The starting design is a 92-residue helical minibinder that rests its second, third and fourth helices against a bacterial NADH:ubiquinone oxidoreductase 30kDa subunit domain-containing protein.

Target sequence: MTINPQINIKEVTLDNVVEEIKNFYDENSWHYITVNATDLGGKLQIDWLFSKYKDKNIIQIFRIPEVNYDAKIPSIVGMIPSAWLSEWELADLFGLDVENAATGVFIAPDAPKAPLRKDGSWEK

Starting binder: HELSDVELVYLAARAVAEKKGIEISDQLDSRLNRKLDFLKQLPPEMVDPEFAIDSFAGLILKYVANAGPKDKAIGQINEVAEEMKEIVDELR

Here is the predicted structure of the unmutated complex.
Amino acid sequence: MTINPQINIKEVTLDNVVEEIKNFYDENSWHYITVNATDLGGKLQIDWLFSKYKDKNIIQIFRIPEVNYDAKIPSIVGMIPSAWLSEWELADLFGLDVENAATGVFIAPDAPKAPLRKDGSWEK
Amino acid sequence: HELSDVELVYLAARAVAEKKGIEISDQLDSRLNRKLDFLKQLPPEMVDPEFAIDSFAGLILKYVANAGPKDKAIGQINEVAEEMKEIVDELR
Repeated sequence: MTINPQINIKEVTLDNVVEEIKNFYDENSWHYITVNATDLGGKLQIDWLFSKYKDKNIIQIFRIPEVNYDAKIPSIVGMIPSAWLSEWELADLFGLDVENAATGVFIAPDAPKAPLRKDGSWEK
Repeated sequence: HELSDVELVYLAARAVAEKKGIEISDQLDSRLNRKLDFLKQLPPEMVDPEFAIDSFAGLILKYVANAGPKDKAIGQINEVAEEMKEIVDELR
């Protein structure tokens, strides 16, 4: 282990995450990394990850602790244009309804849908 | 012929995953290859090396976080991205 990052987690909701990130984000101070989901067994935890340019050891996470598989996930592309690719990947790999995300990009047509969900299907 | 920026980042992602003991399963291998193919089709101005690094690191994170302890995966993402950048810089 070469680096012990400082991980700050702010708990958010589907209703407030865009506003919370908007109030936090300054493109000169924070590097948007990605959006991730973790399947907890029947529900997903969603994390938006940022690192600080002046100290890359500092990671800020905005976390929704649990969402249903059929939740509509808001997009931050309006404030962070580079987020589009991570949002599209999230939609494909977890079968999530992400606002304005294209699907079928990262999953072959004959491959299982939502491959990172524990139920192996997002079909709702 | 010379490798594009996206191809260098792809190779760096695989090398860093191996160095850190992250298993590249058949499924992750397929996703890495499909992402490479997709990014190569984009206009080069849309896919600078940092954007590509973040994208491959994020893909690795999704697989590590869902295959094992998520706190270990989150702690590794900084290291994965920075090591990829070092490899790409060295090859450039």

The binder's F38 and F51 settle against a hydrophobic patch around the target's W84 and L85. Its K35 and K62 form salt bridges with the target's E89, while helix 4 lies across the target's I33 and I61. All structures and binding effects here are computed estimates, and it would take experiments to confirm them.

## Histidine at 54

What happens with D to H at position 54, where the binder's helix 3 aspartate hydrogen-bonds to the target's H31? The modelled interaction gets weaker, so aspartate stays. Histidine keeps that bond, adds one to the target's Y32 backbone and leans on its H31 and I33, while the binder's E50 also bonds to H31. These added contacts leave the decline unexplained.

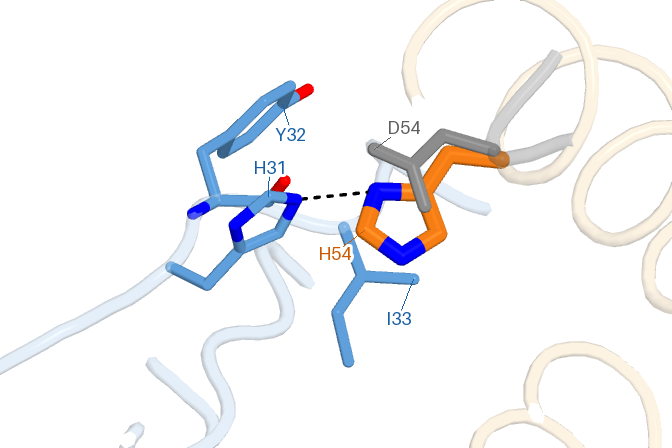
D to H at position 54, with the old side chain gray, the new one orange and the target's H31, Y32 and I33 blue. In every panel, a dashed line is a polar contact in that particular model; the discussion ignores those that don't recur across predictions.

## Isoleucine at 62

The binder's K62, in helix 3, pairs with the target's E89, bonds to its V35 backbone and touches its N36, L90 and F94. How does K to I at position 62 fare? The prediction is about level, and lysine is kept. Isoleucine meets the target's L93 and F94, with a backbone hydrogen bond to N36, so hydrophobic contact may offset the lost salt bridge.

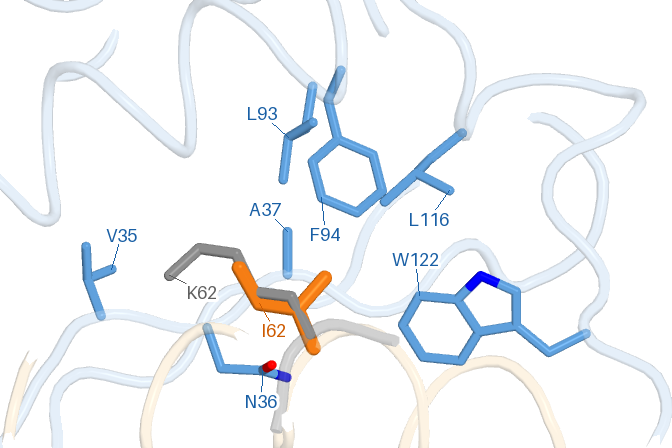
K to I at position 62, among the target's V35, N36, L93 and F94.

## Threonine at 78

What does N to T at position 78 do, given that this helix 4 asparagine hydrogen-bonds to the target's K56 backbone? The design comes out ahead in the prediction and becomes the parent sequence. Threonine only grazes the target's K56 and I59, but the binder's E50 gains a salt bridge with K56. A shorter side chain may let the surfaces settle together more comfortably.

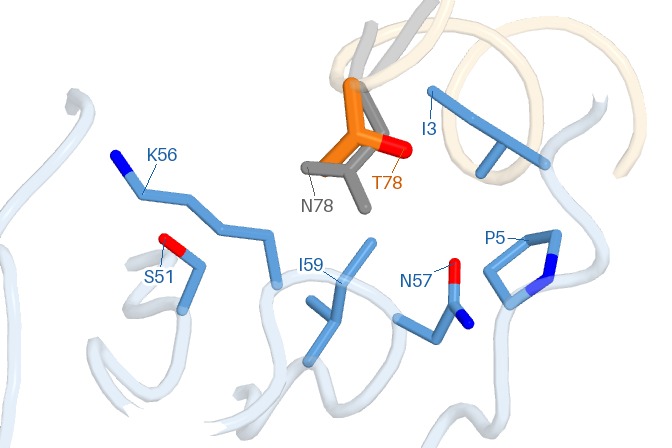
N to T at position 78, near the target's K56 and I59.

## Glutamine at 70

Also in helix 4, the binder's K70 lies against the target's T38 and Q45. What follows from K to Q at position 70? The modelled interaction gets stronger, and the mutation joins T78 in the parent sequence. Glutamine stays against T38 and hydrogen-bonds to Q45. It also removes a positive charge that sits near the target's R63 in the starting design, which probably eases repulsion.

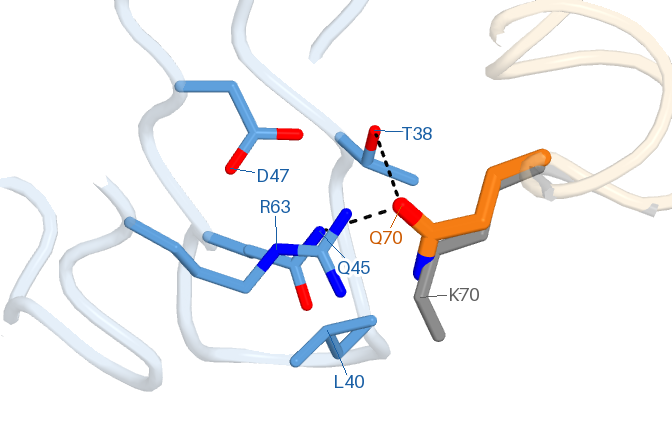
K to Q at position 70, beside the target's T38, Q45 and R63.

## Serine at 61

How does L to S at position 61 turn out, where the helix 3 leucine rests on the target's N36? It comes out behind in the prediction and is dropped. Serine hardly reaches N36, and the binder's N66 loses contact with the target's T38. Leucine seems to fill space that a small polar group leaves open.

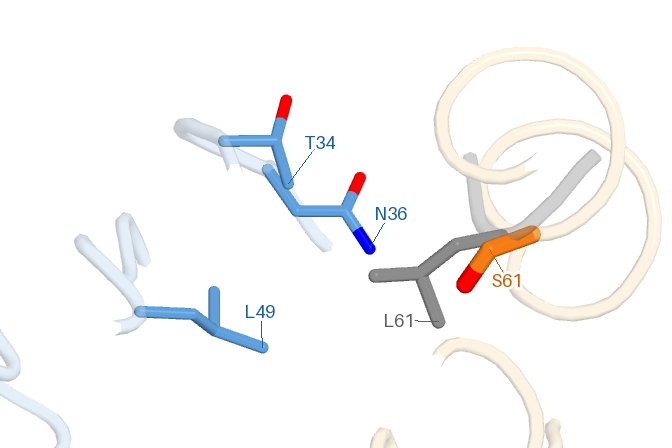
L to S at position 61, with the target's T34, N36 and L49.

## Leucine at 38, tryptophan at 51

The binder's F38 (helix 2) covers the target's W84, L85, V105 and F106, and its F51 (helix 3) covers S82, W84 and L85. What comes of F to L at position 38 together with F to W at position 51? The modelled interaction is about unchanged, and both phenylalanines stay.

Leucine retains only the target's V105 and F106, while tryptophan holds W84 and L85 and bonds to the S82 backbone. The binder's L39 and S55 also meet the target's L85. Gains and losses may cancel, though neither mutation is tested alone.

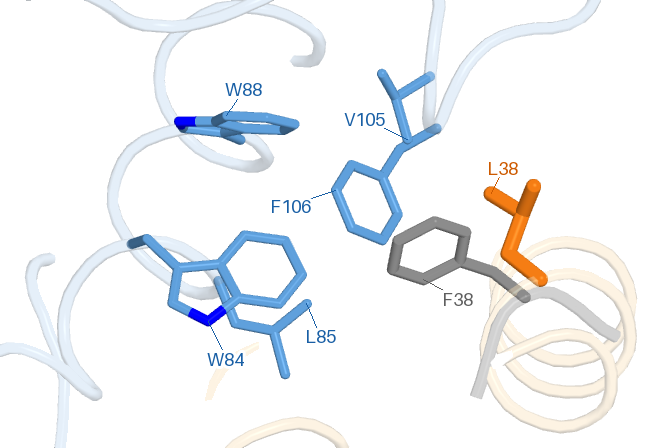
F to L at position 38, facing the target's W84, L85, V105 and F106.

## Leucine at 34, glutamate at 35

In helix 2, the binder's R34 bonds to the target's V105 backbone and runs along its F106, I107 and A108. The neighbouring K35 pairs with the target's E89 and touches F106. What about R to L at position 34 plus K to E at position 35? The design comes out far behind in the prediction and is set aside.

The binder can no longer be placed reliably, so its new contacts are unknown. Leucine cannot make arginine's hydrogen bond, and glutamate would probably repel the target's E89. Either or both could be responsible.

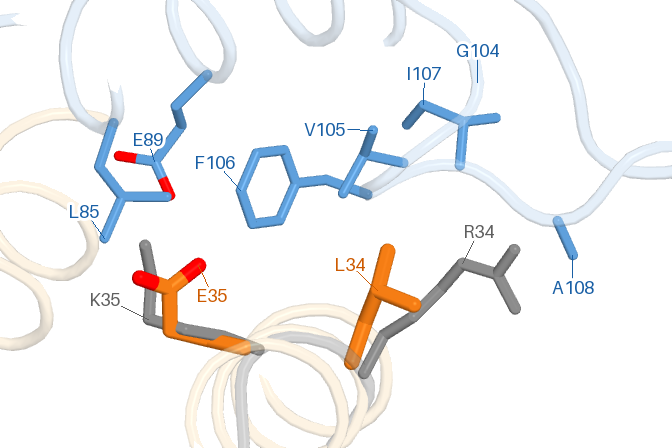
R to L at position 34 and K to E at position 35, laid onto the earlier design's pose near the target's E89, V105 and F106.

## Threonine at 39

Does L to T at position 39 matter, when this helix 2 leucine only brushes the target's L85? The prediction hardly moves, and leucine remains. Threonine touches L85 just as lightly, suggesting a peripheral position. Elsewhere, the binder's M46 reaches the target's W84, while the binder's F38 parts from the target's F106.

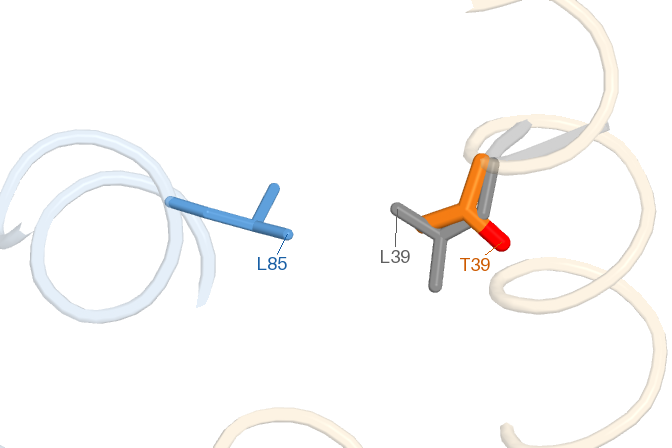
L to T at position 39, next to the target's L85.

## Lysine at 75

The binder's G75, in helix 4, is just within reach of the target's P5 and I7. What does G to K at position 75 bring? The modelled interaction holds about steady, so the parent sequence keeps glycine. Lysine lies against P5, but the binder's R31 loses contact with the target's L93. Simply reaching P5 appears to offer little net benefit.

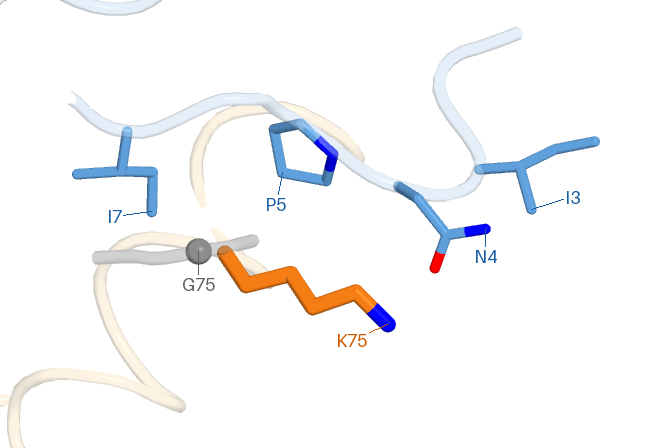
G to K at position 75, near the target's P5 and I7.

## Histidine at 31, glutamine at 61

The binder's R31, in helix 2, contacts the target's L93 and I107, while the binder's L61 sits on the target's N36. How does R to H at position 31 fare alongside L to Q at position 61? The modelled interaction gets weaker, and neither is kept.

Histidine retains arginine's partners and adds the target's P115. Glutamine only skims the target's N36 and L49, and the binder's N66 again loses the target's T38. The resemblance to serine at 61 points toward the missing leucine, although histidine may contribute.

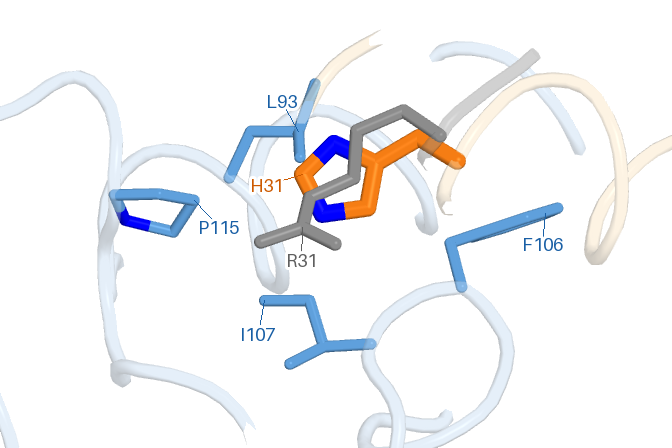
R to H at position 31, with the target's L93, I107 and P115.

## Phenylalanine at 34

What does R to F at position 34 do, replacing the arginine that bonds to the target's V105 backbone and follows its loop from F106 to A108? This design comes out behind in the prediction, so arginine stays. The ring touches V105 and F106 but gives up the hydrogen bond and the contacts with I107 and A108. That loop seems to suit a long, flexible hydrogen-bond donor.

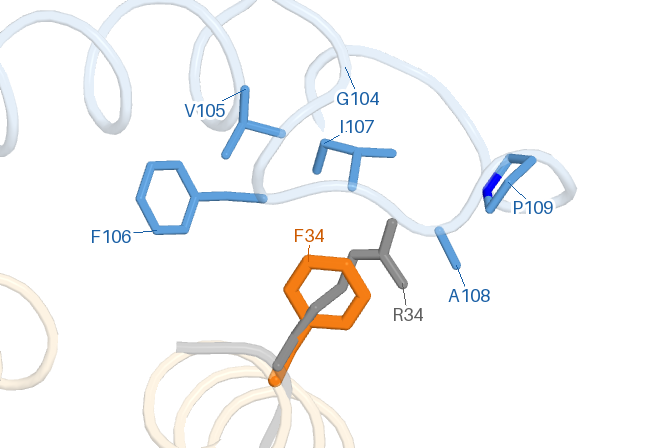
R to F at position 34, along the target's V105, F106, I107 and A108.

## Proline at 62

What is the effect of K to P at position 62, where lysine engages the target's V35, N36, E89, L90 and F94? The modelled interaction gets much weaker, and the mutation is discarded. No dependable binding arrangement emerges. Since isoleucine is tolerated here, lost charge is an unlikely explanation. More probably proline, which lacks a backbone amide hydrogen, disrupts helix 3.

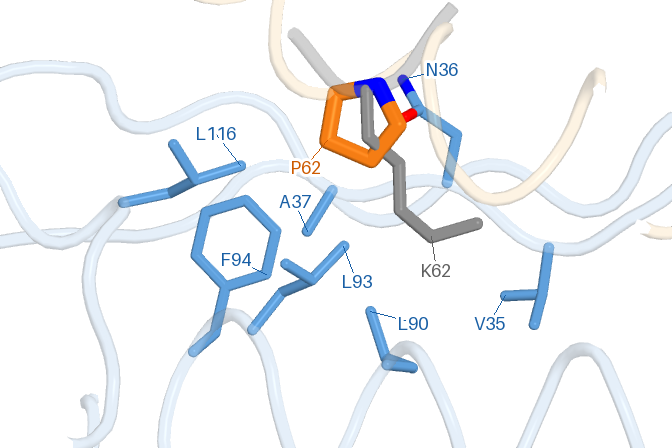
K to P at position 62, among the target's V35, N36, L90 and F94.

## Serine at 78

In the current parent sequence, T78 rests against the target's I59. Where does T to S at position 78 lead? The two designs are about even in the prediction, and threonine carries on. Serine trades the I59 contact for a hydrogen bond to the target's K56 backbone. Asparagine makes that bond too, so small size looks like the useful trait that serine and threonine share.

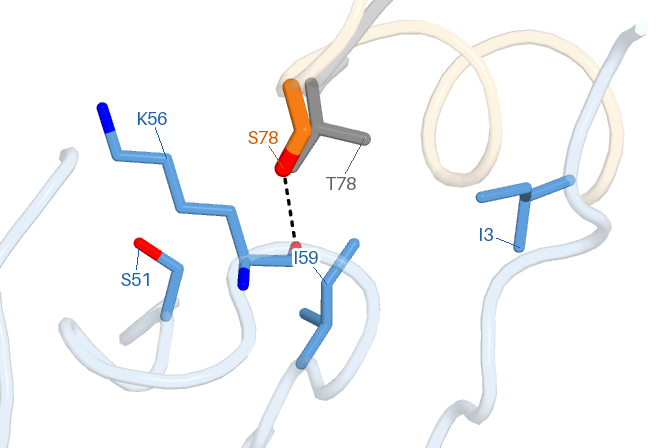
T to S at position 78, beside the target's K56 and I59.

## Arginine at 75, glutamine at 81

Along helix 4, the binder's G75 has only faint contact with the target's P5 and I7, and the binder's A81 has no consistent partner. What happens with G to R at position 75 and A to Q at position 81? The pair comes out ahead in the prediction, and both enter the parent sequence.

Arginine lies across P5 and I7 and hydrogen-bonds to the P5 backbone. Glutamine lightly brushes the target's H31 and I33, and the binder's L61 gains contact with the target's L49. Arginine engages more of the target than lysine does here, which could explain the gain, but its effect cannot be separated from glutamine's.

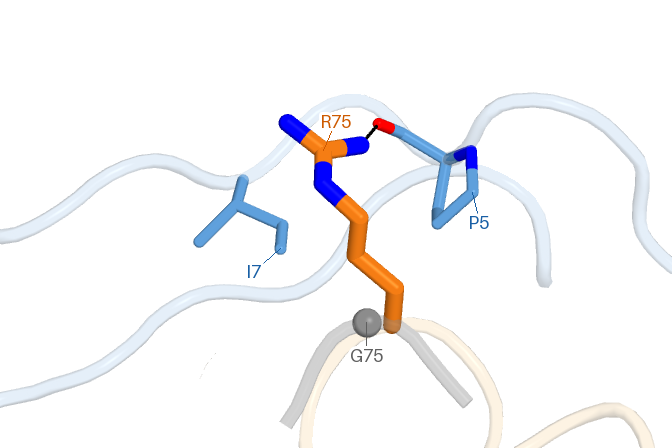
G to R at position 75, with the target's P5 and I7.

## Glutamine at 35, glycine at 75

The binder's K35 pairs with the target's E89 and touches F106, while the binder's R75 holds the target's P5 and I7. How do K to Q at position 35 and R to G at position 75 play out together? The modelled interaction gets weaker, leaving the parent sequence as it is.

Glutamine keeps F106 but loses the salt bridge, and glycine scarcely reaches P5 and I7. New hydrogen bonds, including one from the binder's S55 to the target's E89, apparently fail to compensate. Each mutation's share is unknown.

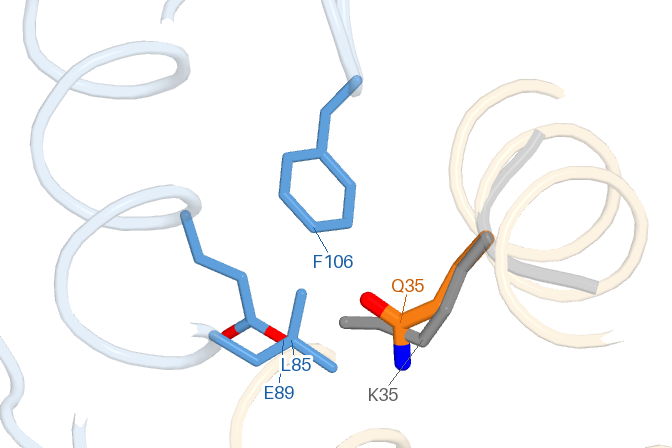
K to Q at position 35, near the target's L85, E89 and F106.

## Glutamine at 82

Does E to Q at position 82 make a difference, where the helix 4 glutamate grazes the target's M1, T2 and K56? The prediction stays much the same, and glutamate is retained. Glutamine makes no lasting contact with the target, so charge at this edge probably matters little.

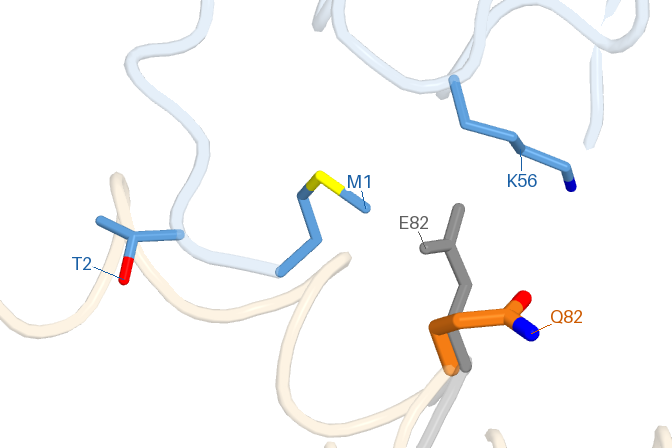
E to Q at position 82, near the target's M1, T2 and K56.

## Tryptophan at 50

The binder's E50, in helix 3, now leans on the target's H31. What does E to W at position 50 change? The modelled interaction is about as strong as before, and the mutation is left out. Tryptophan rests on the same histidine, and its larger ring seems to find nothing more to hold.

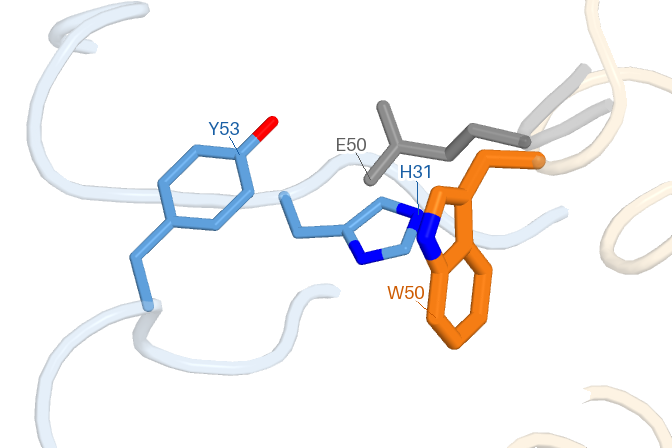
E to W at position 50, beside the target's H31 and Y53.

## What this target wants

The best design overall carries K to Q at position 70, G to R at position 75, N to T at position 78 and A to Q at position 81, all in helix 4. It comes out far ahead of the start in the prediction, with a confidently modelled interface.

Final binder: HELSDVELVYLAARAVAEKKGIEISDQLDSRLNRKLDFLKQLPPEMVDPEFAIDSFAGLILKYVANAGPQDKAIRQITEVQEEMKEIVDELR

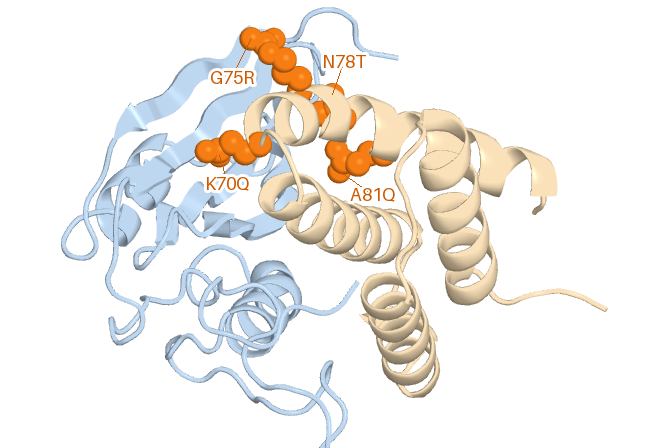
The final complex, with the target pale blue, the binder pale orange and the side chains that differ from the start as orange spheres.

The predictions favor preserving the core of helices 2 and 3. That means arginine at binder position 34 for the target's V105 loop, leucine at 61 against the target's N36 and L49, and aspartate over histidine at 54. Lysine at 35, opposite the target's E89, also looks useful, though it is never changed alone. Positions 38 and 51 cover the target's hydrophobic patch with nonpolar side chains, and 62 accepts lysine or isoleucine.

On helix 4, they favor a neutral hydrogen-bonding residue at 70, a small hydroxyl side chain at 78, and arginine at 75 together with glutamine at 81. The substitutions tried at 39, 50 and 82 make little difference. The changes predicted to be worth avoiding are polar residues at 61, hydrophobic replacements at 34, especially alongside a negative charge at 35, and proline at 62.